Edits to a nanobody directed at holo-[acyl-carrier-protein] synthase

The target was holo-[acyl-carrier-protein] synthase from Pseudomonadota.

Target sequence: MIFGIGTDLVCVARIQSNLDRFGDRFARRILNQEEFKEYQSNKRKPYFLAKRFAAKEAAAKAMGTGFSDGIGMQQISVINNKRGQPRLRFEAKALAFIRAQDIVASHLSISDERDHAIAFVTLEKP

Starting nanobody, numbered sequentially along the chain: QVQLVETGGGLVQAGGSLRLSCAASGNTSGIGIMGWYRQAPGKQRELVAAINSFGLASYADSVQGRFTISRDNAKNAVYLQMNSLTPEDTAVYFCNARVEVGPGAFRGGGYWGQGTQVTVSS

All structures and outcomes were computed predictions, and none was measured in an assay.

1. The first trial put lysine in place of the binder's Asn52 (CDR2) and Glu100 (CDR3). Both had hydrogen-bonded to target Asn18, with Asn52 also touching target Phe22 and Glu100 target Arg14. The predicted interaction was far weaker than that of the starting design, which remained the incumbent. No reliable pose emerged, but two added positive charges plausibly suited this arginine-rich surface poorly.

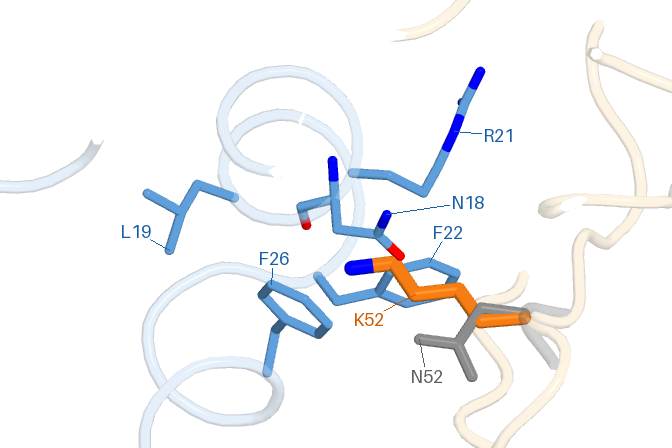
Lysine in place of Asn52, overlaid on the earlier pose near target Asn18 and Phe22, with the old side chain gray, the new orange and target residues blue. Only one of the repeated predictions is pictured each time, with dashes for its possible hydrogen bonds; the text goes by what most predictions agree on, which may be fewer bonds.

2. The same two partners of target Asn18 were edited again, with tryptophan in place of Asn52 and glutamine in place of Glu100. Swapped into the incumbent, the pair severely impaired modelled binding. The complex could not be placed with confidence; a bulky indole may not have fitted where the small amide had bonded.

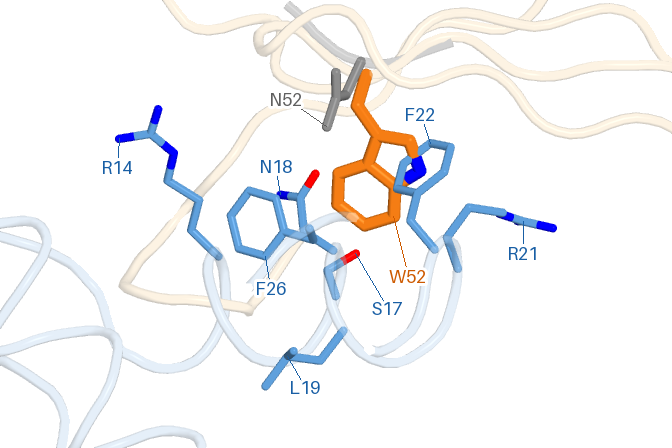
Tryptophan in place of Asn52, overlaid near target Asn18 and Phe22.

3. Tryptophan went in place of CDR2 Ala57, whose backbone had hydrogen-bonded to target Arg25, and serine in place of Glu100, beside target Arg14 and Asn18. The model suggested that these edits greatly hindered recognition. It offered no dependable pose, though serine was perhaps too short to cover Arg14, or tryptophan crowded the backbone bond.

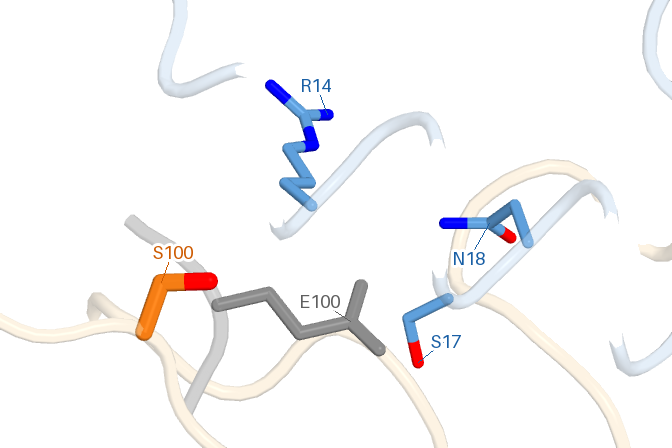
Serine in place of Glu100, overlaid near target Arg14 and Asn18.

4. Tyrosine was tried in place of CDR2 Leu56, which had rested against target Phe22, Arg25 and Phe26, with aspartate in place of Glu100. Engineered into the incumbent, the edits loosened predicted binding drastically, leaving no trustworthy pose. Aspartate kept the charge but shortened the reach toward target Asn18, while tyrosine's rigid ring may have been too large.

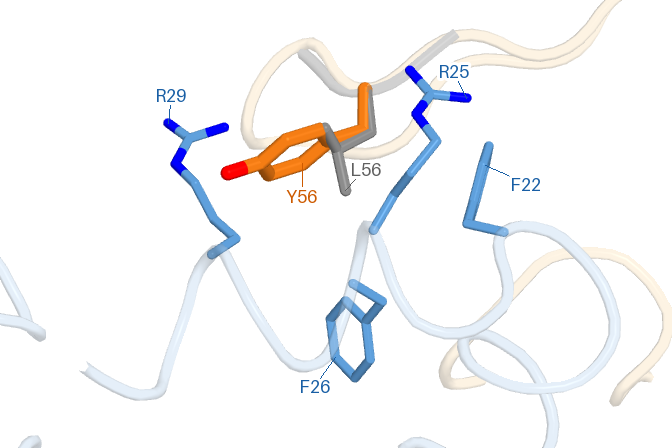
Tyrosine in place of Leu56, overlaid near target Phe22, Arg25 and Phe26.

5. Threonine was put in place of CDR1 Ile33, which had touched target Ser17, Asn18 and Phe22, and serine in place of Leu56, another partner of Phe22. Given these edits, the model expected much diminished binding. The pose was unresolved, but two smaller, polar side chains probably stripped hydrophobic cover from that aromatic ring.

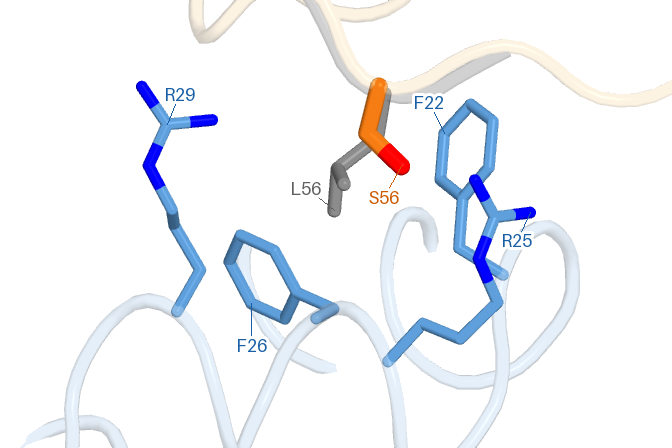
Serine in place of Leu56, overlaid near target Phe22, Arg25 and Phe26.

6. In CDR2, leucine went in place of Ile51, which had only grazed target Phe22, and aspartate in place of Phe54. The phenylalanine had lain against target Phe26, Arg29, Phe53 and Met73, its backbone hydrogen-bonding to Arg29. The predicted interaction lost much of its strength, and no convincing pose formed. The likelier cause was the cost of burying a carboxylate in a largely nonpolar pocket.

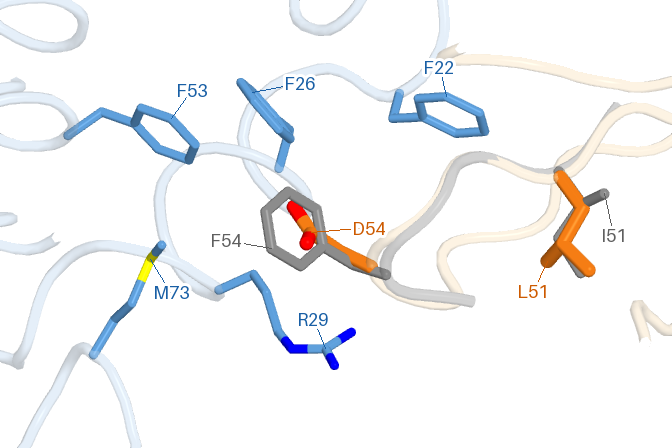
Aspartate in place of Phe54 and leucine in place of Ile51, overlaid near target Phe22, Phe26 and Phe53.

7. Valine was placed at CDR2 position 50, where alanine had touched target Arg21, with methionine in place of Leu56, against target Phe22, Arg25 and Phe26. The swap left modelled binding about the same, and the starting design stayed the incumbent. Both positions kept their contacts, while Met56 added target Arg29 and the binder's Ile33 reached Arg21. Flexible, nonpolar methionine apparently stood in for leucine, although the extra contacts brought no clear gain.

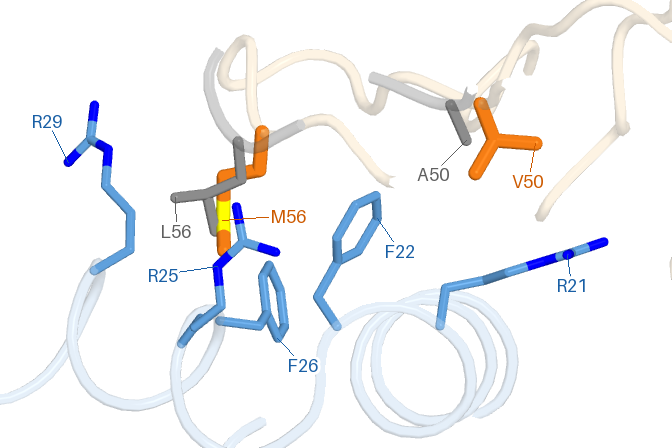
Methionine in place of Leu56 and valine in place of Ala50, with target Arg21, Phe22, Arg25, Phe26 and Arg29.

8. Glutamate went in place of Ala57, the backbone partner of target Arg25, and histidine in place of Glu100, which had engaged target Arg14 and Asn18. The model suggested enhanced recognition, and this variant became the incumbent. Glu57 kept the backbone bond; His100 gave up the bond to Asn18 but lay against Arg14 and target Cys11, on a strand. The binder's Leu56 also gained target Arg29, and its Ser58 target Arg21. Imidazole packing or an acid near the arginines could have helped, but the edits were not separated.

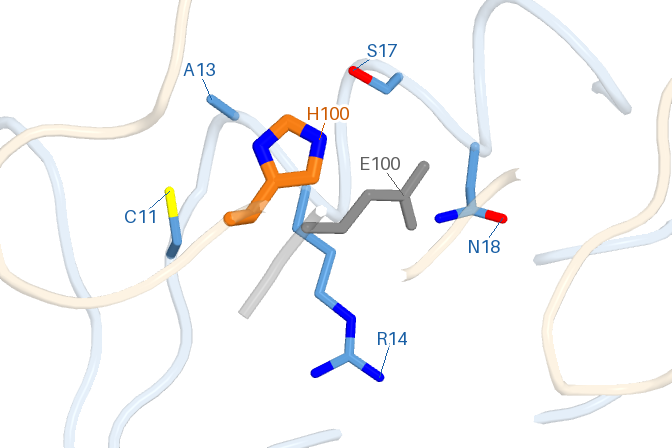
Histidine in place of Glu100, with target Cys11, Arg14 and Asn18.

9. Arginine was tried in place of Leu56, now touching target Phe22, Arg25, Phe26 and Arg29, with lysine in place of CDR3 Gly104, which had no persistent contact. Built into the incumbent, the edits sharply loosened predicted binding. Without a credible pose, repulsion between Arg56 and the two target arginines was only a plausible explanation.

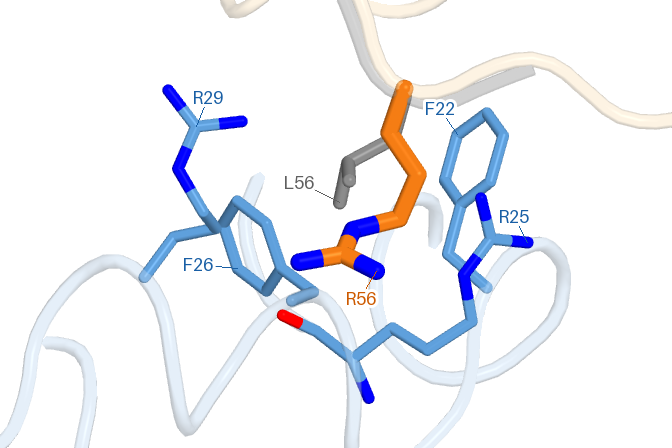
Arginine in place of Leu56, overlaid near target Arg25 and Arg29.

10. Leucine went in place of Phe54, whose pocket now included target Ile30, and aspartate in place of CDR3 Ala105, which had no stable contact. The model expected essentially unaltered binding, so neither edit was retained. Leu54 kept all the pocket contacts and the backbone bond, suggesting that an aromatic ring was dispensable. Asp105 found no lasting partner, and the binder's Leu47, Ala50 and Ser58 lost touch with target Arg21.

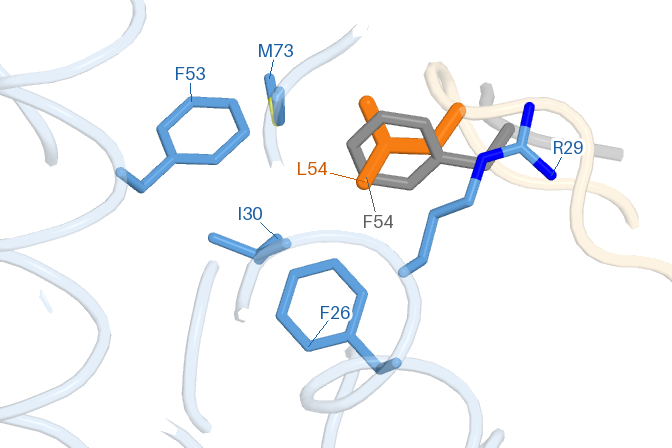
Leucine in place of Phe54, with target Phe26, Arg29, Ile30, Phe53 and Met73.

11. Glutamate was put in place of Phe54, in the pocket around target Phe26, and valine in place of His100, against target Cys11 and Arg14. The computed interaction fell far below the incumbent's, with no secure pose. As with aspartate, a buried charge at position 54 was a likely penalty, though losing the imidazole may have contributed.

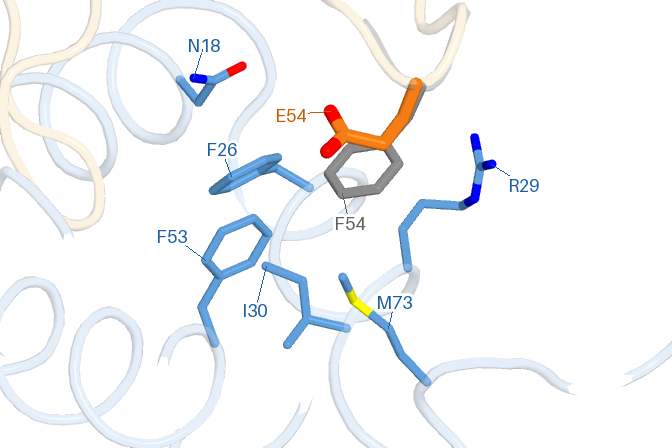
Glutamate in place of Phe54, overlaid near target Phe26, Ile30 and Phe53.

12. Tyrosine went in place of both Leu56, beside target Phe22 and Phe26, and His100, beside target Cys11 and Arg14. The exchange badly impaired predicted binding, and the pose became uncertain. Tyr56 had now accompanied a large loss with two different companion edits, hinting that its ring fitted poorly.

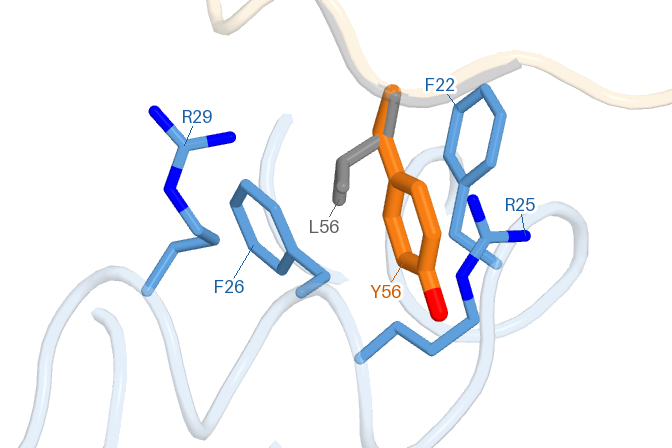
Tyrosine in place of Leu56, overlaid near target Phe22, Phe26 and Arg29.

13. Asparagine was tried in place of CDR2 Ser53, which had brushed target Arg14, and glutamine in place of the pocket residue Phe54. The model suggested strongly hindered recognition and settled on no pose. Even an uncharged polar group seemed ill suited to the nonpolar pocket, although Asn53 could not be excluded as a cause.

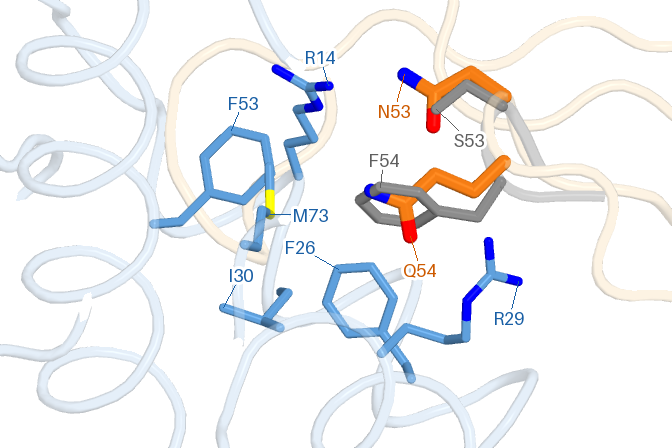
Glutamine in place of Phe54 and asparagine in place of Ser53, overlaid near target Arg14, Phe26 and Phe53.

14. Leucine went in place of Ile33, against target Ser17, Asn18 and Phe22, and phenylalanine in place of Leu56, which also touched Phe22. Introduced into the incumbent, the pair greatly loosened modelled binding, giving no reliable pose. Both edits preserved hydrophobicity, so shape probably mattered, whether through altered branching at 33 or another ring at 56.

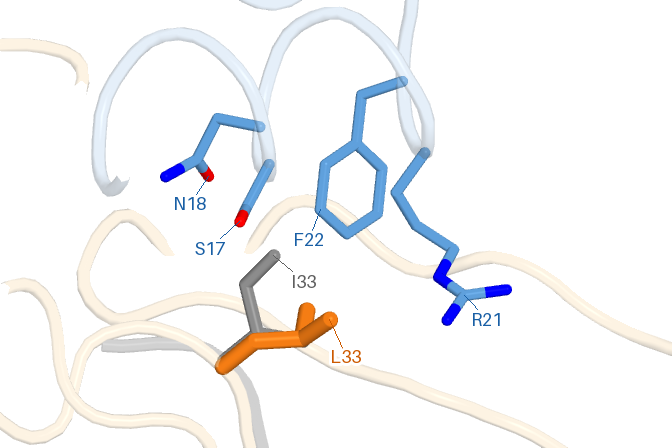
Leucine in place of Ile33, overlaid near target Ser17, Asn18 and Phe22.

15. Leucine was put in place of both the pocket residue Phe54 and CDR3 Phe106, which had made no consistent target contact. The model expected improved binding, and the variant became the incumbent. Leu54 kept the backbone bond and every pocket contact except target Met73. Leu106 only skimmed target Ala13, while the binder's Ser53 gained a hydrogen bond to target Arg14. That bond may have helped, but Leu54 had brought no gain alongside Asp105 in trial 10, so neither edit could be credited alone.

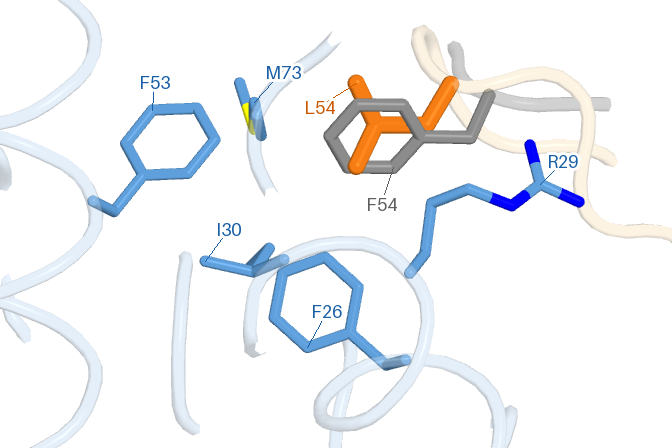
Leucine in place of Phe54, with target Phe26, Arg29, Ile30 and Phe53.

16. Glutamine went in place of Leu54, which had touched target Phe26, Arg29, Ile30 and Phe53, and asparagine in place of CDR3 Gly102, which had no regular contact. The predicted interaction weakened greatly, no firm pose remained, and the incumbent stood. Glutamine is close to leucine in size, pointing again to polarity, though losing glycine could also have constrained the loop.

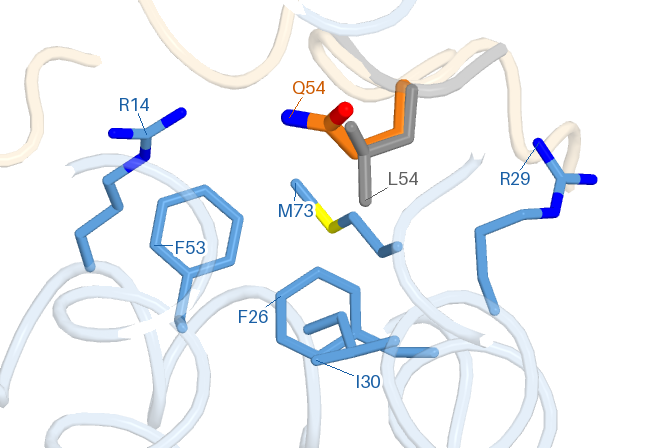
Glutamine in place of Leu54, overlaid near target Phe26, Ile30 and Phe53.

The best design came from trial 15 and carried Leu54, Glu57, His100 and Leu106. Its predicted binding was far better than that of the starting nanobody, and its interface was modelled with moderate confidence.

Final sequence: QVQLVETGGGLVQAGGSLRLSCAASGNTSGIGIMGWYRQAPGKQRELVAAINSLGLESYADSVQGRFTISRDNAKNAVYLQMNSLTPEDTAVYFCNARVHVGPGALRGGGYWGQGTQVTVSS

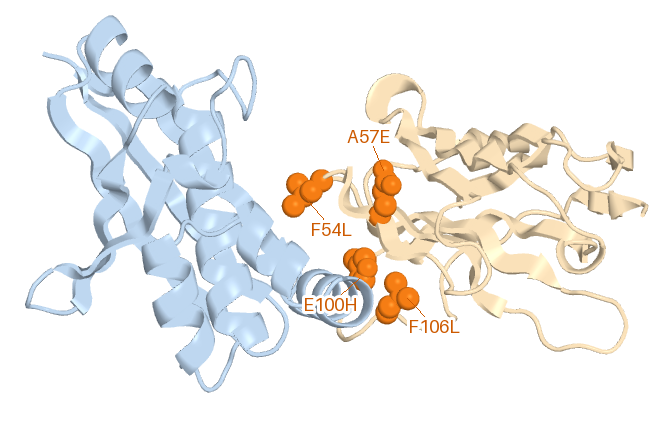
The final complex, with the target pale blue, the binder pale orange and side chains differing from the start as orange spheres.

The predictions favored a binder that engaged this mostly helical site chiefly through CDR2. Position 54 called for a hydrophobic side chain, leucine or phenylalanine, against target Phe26, Ile30 and Phe53, and position 56 for leucine or methionine beside target Phe22 and Phe26. Backbone hydrogen bonds ran from position 54 to target Arg29 and from 57 to target Arg25. The favored design also kept Ile33 on target Phe22, and the small polar Asn52 and Ser53 bonded to target Asn18 and Arg14, respectively. It paired glutamate at 57 with histidine at 100, against target Cys11 and Arg14.

The predictions disfavored variants with polar or acidic residues at 54, aromatic rings, serine or arginine at 56, or the replacements tried at 33 and 52. Added lysine or arginine also accompanied large predicted losses, and the binder's Arg98 remained close to the like charge of target Arg21. Because every trial changed two residues, these preferences were inferences from paired edits.